Interviewer: The target is a response regulator from Sphingomonas: MDDGAGQRGLSESGRILIVEDDYFIAHDLANGFEKAGIRIIGPVPSLSQALAILEQHRIDGAVLDINLDGEKVYEVADALMARGVPVVFVTGYERPSIPSRYDGVPLCLKPIEVSRVIEALGRPE

The starting minibinder is: SPRRELIRRFLEYNFMALPEAERRRARRQIRPFLGLVRGFSDARLDEILAVFAANGRAAFREIIAQ

Folding the sequences together gives this model.
């Protein structure tokens, strides 16, 4: 079983999935999480790889680039939310039009500040 | 070479995102590109990495479209 539910178990043993197609952005973000003591699954460049990871790994939070080319970010978001996994969307544009079922999902603008993403995932401090 | 390693990692990351049907053709373009990179100076490699950082997947797409 998991976990530190109410306050989030992101501090040392949390596993965060990163889905971002830009190699340098993905690895800068992953390095930032690791420096904060948070474990990263991936990063992965595609939503199909993210779905495969969800079948094989326990995920305690996810960062999804909603501007990923050629795939449905919302399929991954729905799968995560069905599992009770916190999600943060990131985007390189001003607030895009997003289906209303995601109104409770935090949205962060690029360039990404790791501390803001951790805060959005509900990490206690 | 750390620069060549970064180029290889960039290419591998973007290759992972390709549909299976496109991968054989992409390998045929990546392999000669990596061959050329072996001969480049550090200054030329830095120029390539800057293009990769600025353009991301679009730069990858140009390599595999040749």
């Amino acid at each position: 079983m998991d976990d530190g539910a109410g306050q989030r178990g992101l501090s040392e043993s949390g596993r965060i999935l990163i889905v971002e197609d830009d190699y340098f952005i993905a690895h800068d973000l992953a390095n930032g999480f690791e420096k904060a003591g948070i474990r990263i699954i991936g990063p992965v460049p595609s939503l199909s790889q993210a779905l495969a990871i969800l079948e094989q790994h326990r995920i305690d939070g996810a960062v999804l680039d909603i501007n990923l080319d050629g795939e449905k970010v919302y399929e991954v978001a729905d799968a995560l939310m069905a599992r009770g996994v916190p999600v943060v969307f990131v985007t390189g544009y001003e607030r895009p039009s997003i289906p209303s079922r995601y109104d409770g999902v935090p949205l962060c603008l690029k360039p990404i500040e790791v501390s803001r993403v951790i805060e959005a995932l509900g990490r206690p401090e | 070479s750390p620069r060549r390693e970064l180029i290889r990692r960039f290419l591998e990351y973007n290759f992972m995102a390709l549909p299976e049907a496109e991968r054989r053709r992409a390998r045929r373009q990546i392999r000669p590109f990596l061959g050329l990179v072996r001969g480049f100076s550090d200054a030329r490699l830095d120029e390539i990495l800057a293009v990769f950082a600025a353009n991301g997947r679009a730069a990858f797409r140009e390599i595999i479209a040749q």

Every structure and outcome here is a computed prediction, not a measurement.

The binder's Phe10 rests against target Tyr23 and Phe24, Gly56 grazes target Asp22, and Arg57 forms a salt bridge with target Asp21. Would changing phenylalanine 10 to leucine, glycine 56 to arginine and arginine 57 to tyrosine hurt binding?

Designer: Yes, it's predicted to hurt badly, leaving no reliable bound arrangement. Losing an aromatic ring and a charge pair together may explain that.

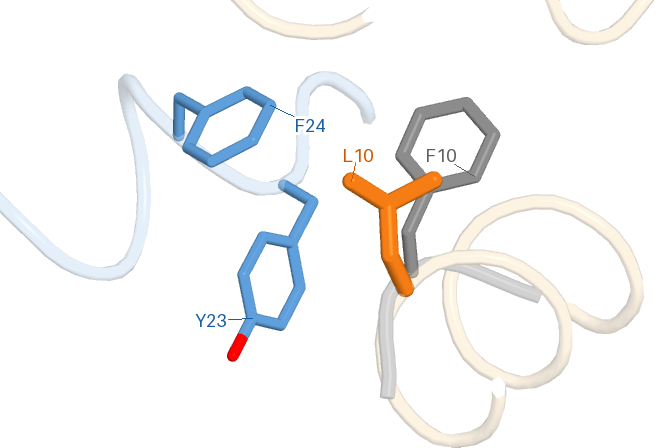
Phenylalanine 10 to leucine beside target Tyr23 and Phe24, with the old side chain gray, the new orange and target residues blue. Dashes in these pictures mark polar contacts in a single prediction; the text follows the consensus of the predictions, so the two can differ.

Interviewer: Binder Tyr13 hydrogen-bonds to the target backbone at Glu20 and Val44, and touches Asp21, Tyr23, Ala26, His27 and Pro43 through Pro45. How would tyrosine 13 to histidine change the interaction?

Designer: It should weaken it. Histidine keeps the Glu20 bond but loses the Val44 bond and the packing against Asp21, Ala26 and His27. The shorter side chain probably cannot span this site.

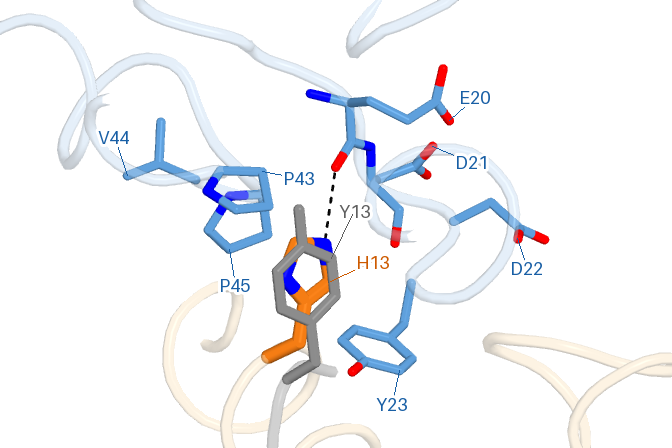
Tyrosine 13 to histidine, with target Glu20, Tyr23 and Val44.

Interviewer: Binder Phe52 and Ala53, in helix 3, touch target Phe24, while Ala65 has no stable contact. What do phenylalanine 52 to methionine, alanine 53 to lysine and alanine 65 to serine do?

Designer: They boost predicted binding, and this variant replaces the start as the baseline. Met52 only brushes Phe24, Lys53 lies against it, Ser65 stays clear, and binder Arg57 gains packing against target Asp21. These contacts don't single out a cause.

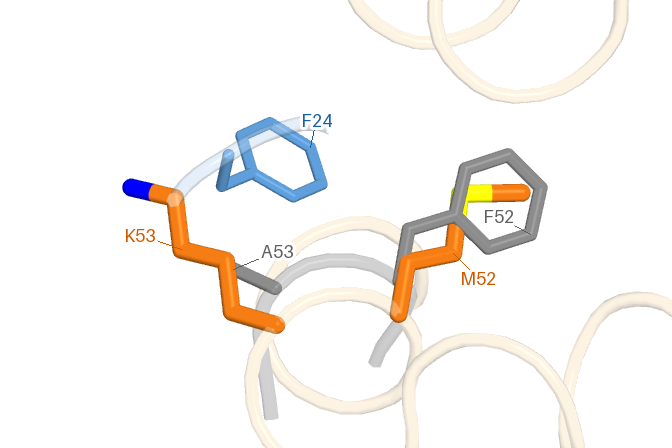
Alanine 53 to lysine and phenylalanine 52 to methionine, with target Phe24.

Interviewer: Binder Leu6 skims the target's Tyr23 and Phe24, where Phe10 sits, and binder Arg23 grazes target Gln49. What follows from leucine 6 to threonine, phenylalanine 10 to leucine and arginine 23 to valine?

Designer: Modelled binding becomes much weaker. Thr6 and Leu10 keep the same partners, while Val23 has none. Leucine may cover the target's rings less well than phenylalanine, though its effect isn't isolated.

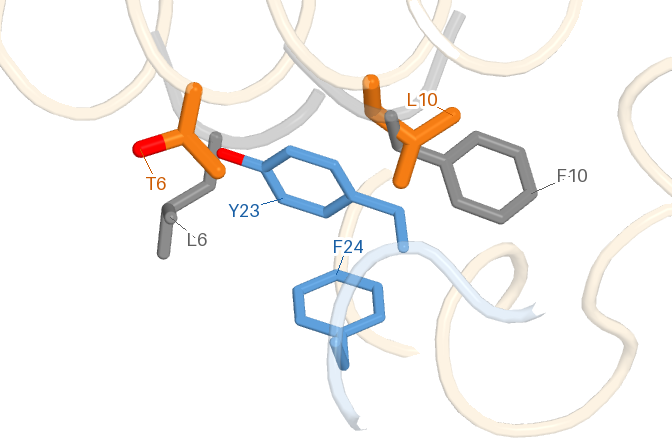
Phenylalanine 10 to leucine and leucine 6 to threonine, with target Tyr23 and Phe24.

Interviewer: Binder Phe10 and Lys53 meet target Phe24, and Tyr13 bonds to the target backbone. What do you expect from phenylalanine 10 to tyrosine, tyrosine 13 to leucine and lysine 53 to phenylalanine?

Designer: Binding is likely much impaired, with no dependable placement. Leucine's side chain cannot make Tyr13's hydrogen bonds, which plausibly contributes.

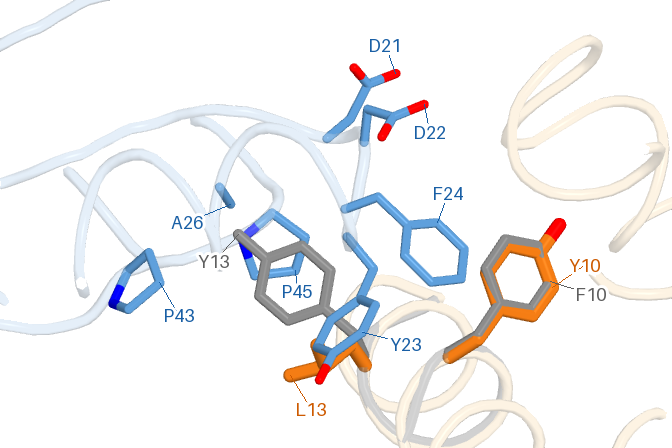
Tyrosine 13 to leucine and phenylalanine 10 to tyrosine, overlaid on the baseline pose by target Tyr23, Phe24 and Pro45.

Interviewer: Binder Arg9 leans on target Tyr23, while Arg23 and Met52 lightly touch target Gln49 and Phe24, respectively. Do arginine 9 to proline, arginine 23 to tyrosine and methionine 52 to lysine affect binding?

Designer: They seem to: predicted binding weakens sharply, and the binder's position becomes uncertain. Proline lacks the backbone hydrogen a helix needs, so it may distort helix 1.

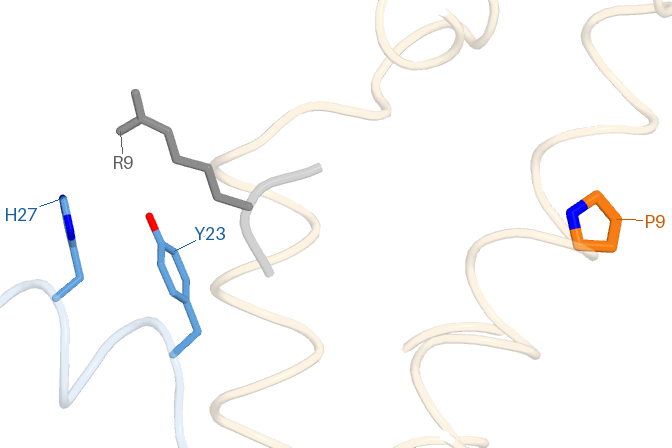
Arginine 9 to proline, overlaid on the baseline pose by target Tyr23 and His27.

Interviewer: Binder Leu6 and Phe10 face target Tyr23 and Phe24, and Arg23 borders target Gln49. Would leucine 6 to tyrosine, phenylalanine 10 to glutamate and arginine 23 to leucine hurt?

Designer: Yes, they're predicted to hurt greatly, and no convincing complex emerges. One likely cost is burying glutamate's charge against aromatic rings.

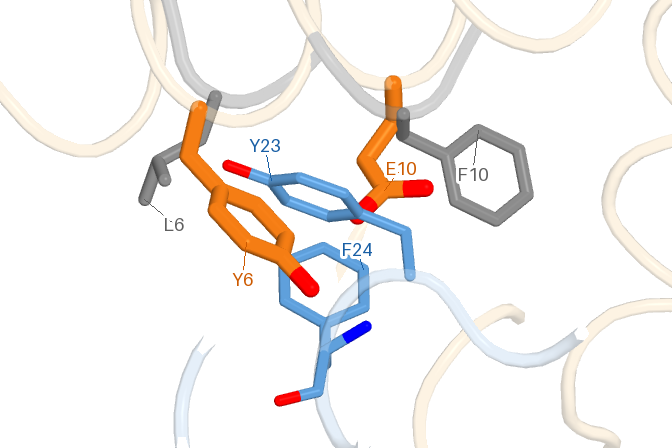
Leucine 6 to tyrosine and phenylalanine 10 to glutamate, overlaid on the baseline pose by target Tyr23 and Phe24.

Interviewer: Binder Met16 lies against target Pro45 and Gln49, its backbone bonding to Gln49. Gly35 has no stable contact, and Lys53 meets target Phe24. How would methionine 16 to glutamine, glycine 35 to aspartate and lysine 53 to alanine change the interaction?

Designer: They should weaken it. Ala53 still reaches Phe24 and Asp35 stays clear, but Gln16 retains only the backbone bond. A polar amide may suit Pro45's nonpolar ring less than methionine does.

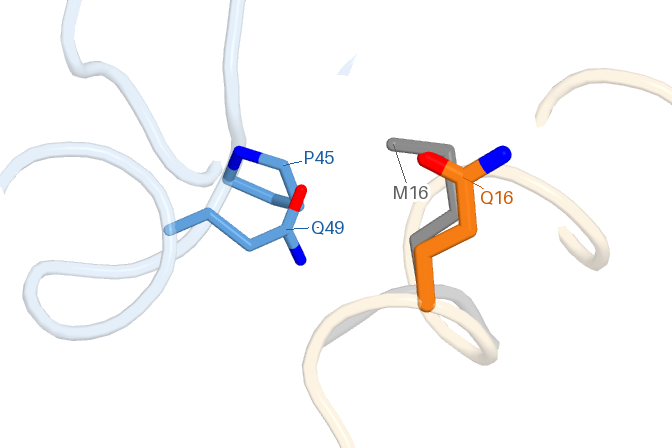
Methionine 16 to glutamine, with target Pro45 and Gln49.

Interviewer: Binder Leu6 skims the target's aromatic pair, Tyr13 bonds to its backbone, and Leu49 touches its Phe24. What do leucine 6 to asparagine, tyrosine 13 to lysine and leucine 49 to glutamine do?

Designer: They severely erode predicted binding, leaving no trustworthy pose. All three substitutions trade nonpolar or aromatic surface for polar groups, probably a poor match here.

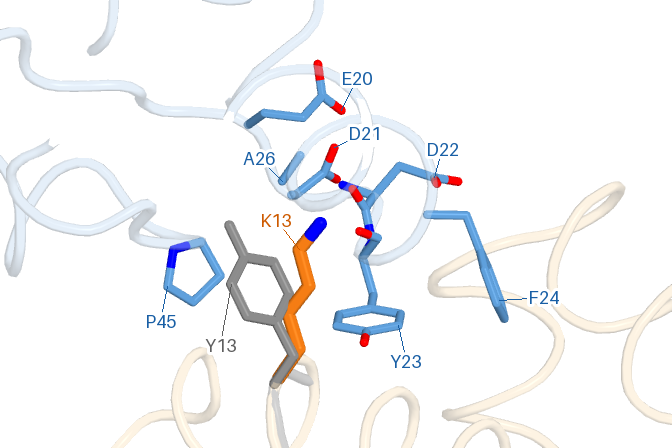
Tyrosine 13 to lysine, overlaid on the baseline pose by target Glu20, Tyr23 and Pro45.

Interviewer: Binder Arg57, in helix 4, sits against target Asp21. What consequence does arginine 57 to tyrosine have alone?

Designer: Computed binding becomes weaker. Tyr57 makes no lasting target contact, suggesting that a flexible, positive side chain better suits this acidic loop.

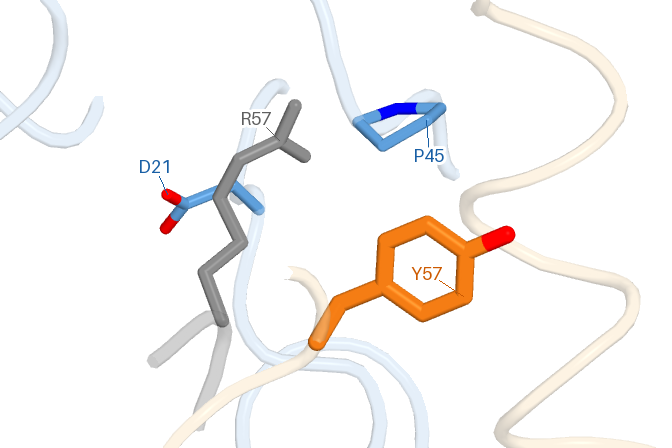
Arginine 57 to tyrosine, with target Asp21 and Pro45.

Interviewer: Binder Arg9 and Phe10 share target Tyr23, and Arg57 meets target Asp21. What's the outlook for arginine 9 to tyrosine, phenylalanine 10 to glutamine and arginine 57 to glutamate?

Designer: Binding is likely far poorer than the baseline's, with no clear docking position. Gln10 gives up aromatic packing, and Glu57 could repel Asp21.

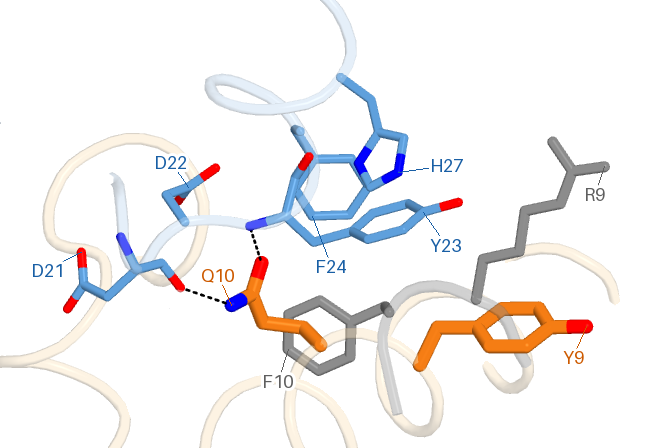
Phenylalanine 10 to glutamine and arginine 9 to tyrosine, with target Tyr23, Phe24 and His27.

Interviewer: Binder Leu6 makes only glancing contact with target Tyr23 and Phe24. Does leucine 6 to histidine affect binding?

Designer: It seems to: predicted binding improves, making this variant the baseline. His6 hydrogen-bonds to target Tyr23 and rests against His27, although binder Arg57 loses its packing with Asp21. A polar ring apparently makes better use of this spot, offering both a flat surface and a bonding partner.

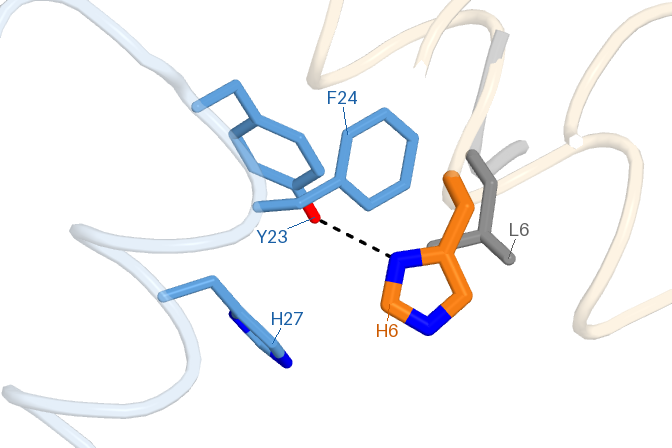
Leucine 6 to histidine, with target Tyr23, Phe24 and His27.

Interviewer: Binder Arg9 touches target Tyr23, Met16 covers target Pro45 and Gln49, and Lys53 meets target Phe24. Would arginine 9 to tyrosine, methionine 16 to arginine and lysine 53 to leucine hurt?

Designer: Yes, a large loss is predicted. Tyr9 and Leu53 keep the same partners. Arg16 adds a hydrogen bond to Gln49 but loses methionine's packing, which the extra bond may not repay.

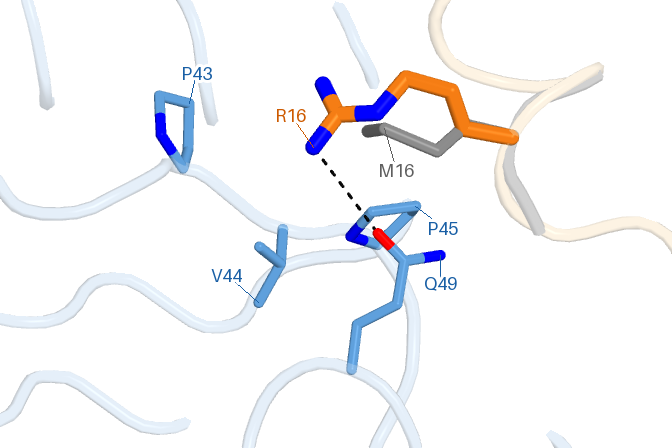
Methionine 16 to arginine, with target Pro45 and Gln49.

Interviewer: Binder His6 engages target Tyr23 and His27, Ala17 touches target Pro45, and Leu49 meets target Phe24. How would histidine 6 to threonine, alanine 17 to valine and leucine 49 to glutamine change the interaction?

Designer: They should weaken it greatly. Thr6 touches Phe24 instead of histidine's partners, Val17 still meets Pro45, and Gln49 hardly reaches Phe24. The lost hydrogen bond and thinner nonpolar cover may both matter.

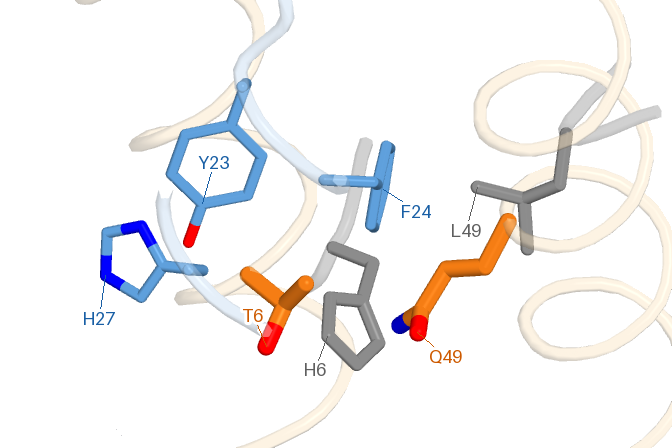
Histidine 6 to threonine and leucine 49 to glutamine, with target Tyr23, Phe24 and His27.

Interviewer: Binder Arg9 and Lys53 touch target Tyr23 and Phe24, respectively, while Gln29 has no stable contact. What do arginine 9 to glycine, glutamine 29 to lysine and lysine 53 to alanine do?

Designer: They leave predicted binding about as it is, so the baseline stays. Gly9 just grazes Tyr23, which binder His6 now packs against. Ala53 still touches Phe24, and Lys29 stays clear. The long side chains at 9 and 53 appear dispensable.

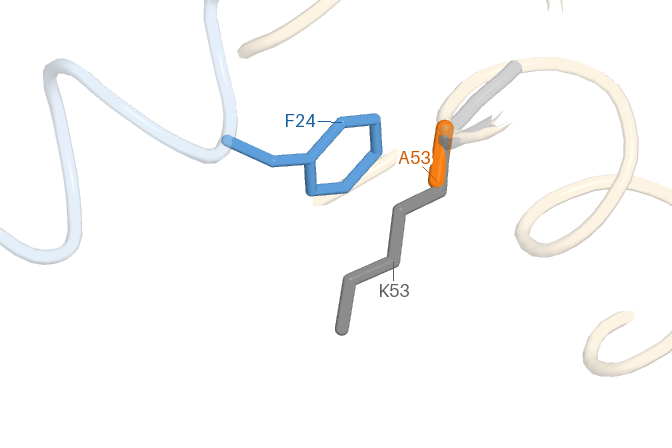
Lysine 53 to alanine, with target Phe24.

Interviewer: Binder Arg9 contacts target Tyr23, Leu49 contacts target Phe24, and Phe10 contacts both. What do you expect from arginine 9 to threonine, phenylalanine 10 to tyrosine and leucine 49 to tryptophan?

Designer: Binding is likely impaired. Those contacts persist and Trp49 also reaches Tyr23, but binder His6 loses its Tyr23 bond and His27 contact, and Met16 leaves target Pro45. The added bulk may displace helix 1.

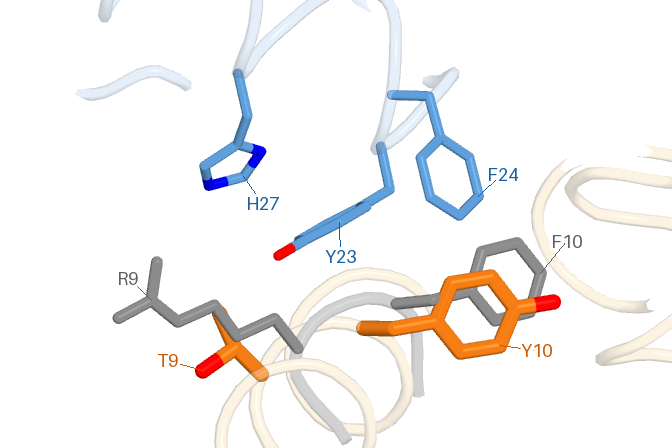
Phenylalanine 10 to tyrosine and arginine 9 to threonine, with target Tyr23, Phe24 and His27.

Interviewer: Binder Arg9 leans on target Tyr23, whereas Phe15 and Phe40 have no lasting target contact. Do arginine 9 to glycine, phenylalanine 15 to alanine and phenylalanine 40 to methionine affect binding?

Designer: They seem to: modelled binding improves, and all three enter the baseline. Gly9 scarcely touches Tyr23, and Ala15 and Met40 remain off the interface. Binder His6 gains packing against Tyr23, and Arg57 regains its salt bridge to target Asp21. Gly9 also appears in a variant with no gain, so the other substitutions may help indirectly.

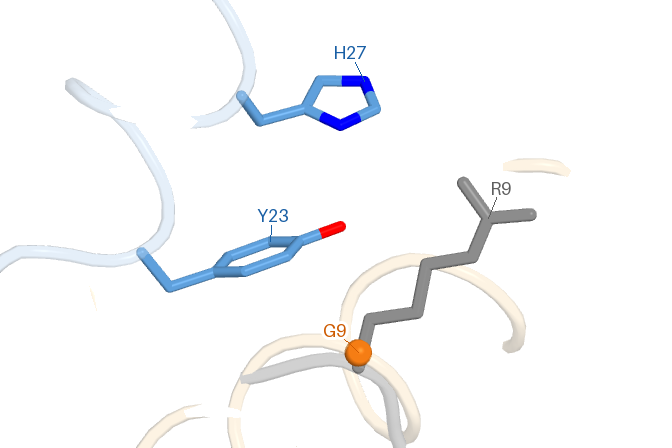
Arginine 9 to glycine, with target Tyr23 and His27.

Interviewer: Binder Met16 covers target Pro45 and Gln49 and bonds to Gln49 through its backbone. What consequence does methionine 16 to proline have?

Designer: Predicted binding becomes far weaker. Pro16 keeps only a faint touch on Gln49. Losing both the packing and the hydrogen bond probably accounts for this, and proline may also bend the helix.

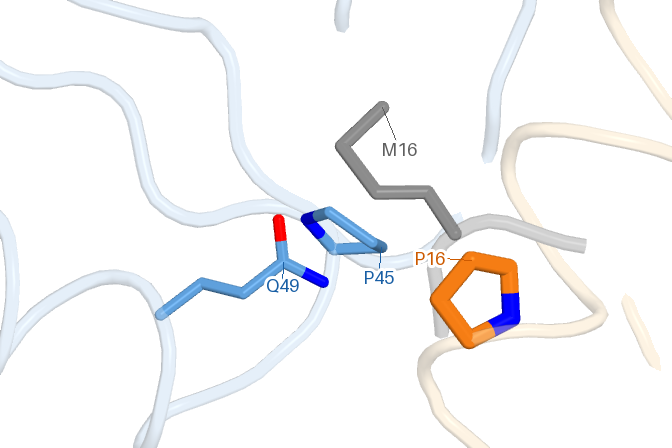
Methionine 16 to proline, with target Pro45 and Gln49.

Interviewer: Binder Phe10 and Lys53 contact target Phe24, and Tyr13 links the target backbone at Glu20 and Val44. What's the outlook for phenylalanine 10 to methionine, tyrosine 13 to methionine and lysine 53 to tyrosine?

Designer: Binding is likely much impaired, with no well-defined complex. Methionine is nonpolar but lacks a ring or hydroxyl, so hydrophobicity alone may not suffice at 10 and 13.

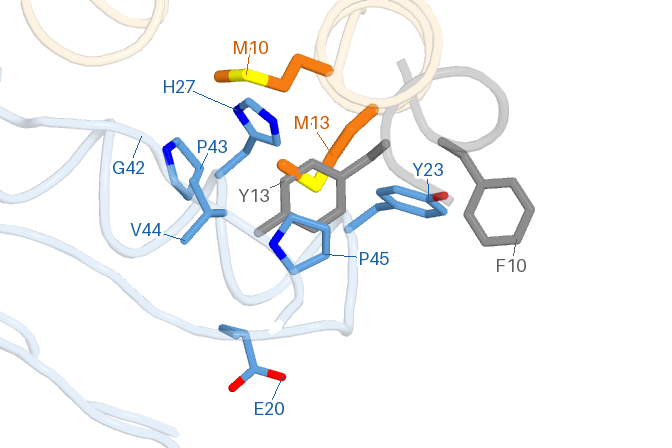
Tyrosine 13 to methionine and phenylalanine 10 to methionine, with target Glu20, Tyr23 and Val44.

Interviewer: Which design comes out best overall?

Designer: The best predicted design is: SPRREHIRGFLEYNAMALPEAERRRARRQIRPFLGLVRGMSDARLDEILAVMKANGRAAFREIISQ

It carries His6, Gly9, Ala15, Met40, Met52, Lys53 and Ser65. It is predicted to be far better than the start, with a confidently modelled interface.

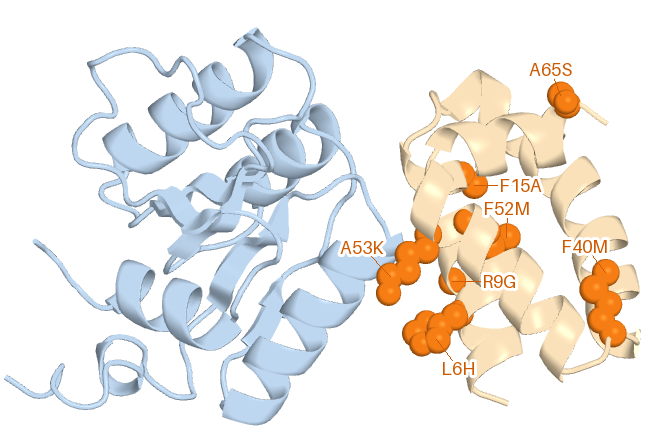
The final complex, with the target pale blue, the binder pale orange and side chains that differ from the start as orange spheres.

Interviewer: What does this target want from a binder?

Designer: The predictions favor a helix laid across the target's Tyr23, Phe24 and Pro45. On that helix, they favor tyrosine at 13 to bond with the target backbone at Glu20 and Val44, histidine at 6 to engage Tyr23 and His27, and methionine at 16 to cover Pro45 and Gln49, with binder Ala17 alongside. Phenylalanine at 10 appears to suit the aromatic pair, although it is never changed alone.

Elsewhere on the binder, they favor leucine at 49 against target Phe24, supported by positions 52 and 53, and arginine at 57 facing target Asp21. Positions 9 and 53 can accept small side chains.

They disfavor proline in helix 1, a shorter ring at 13 and losing the positive charge at 57. Less certainly, because the evidence comes from combined substitutions, they disfavor polar or charged replacements at 10, 16 and 49, and extra bulk at 10 and 49.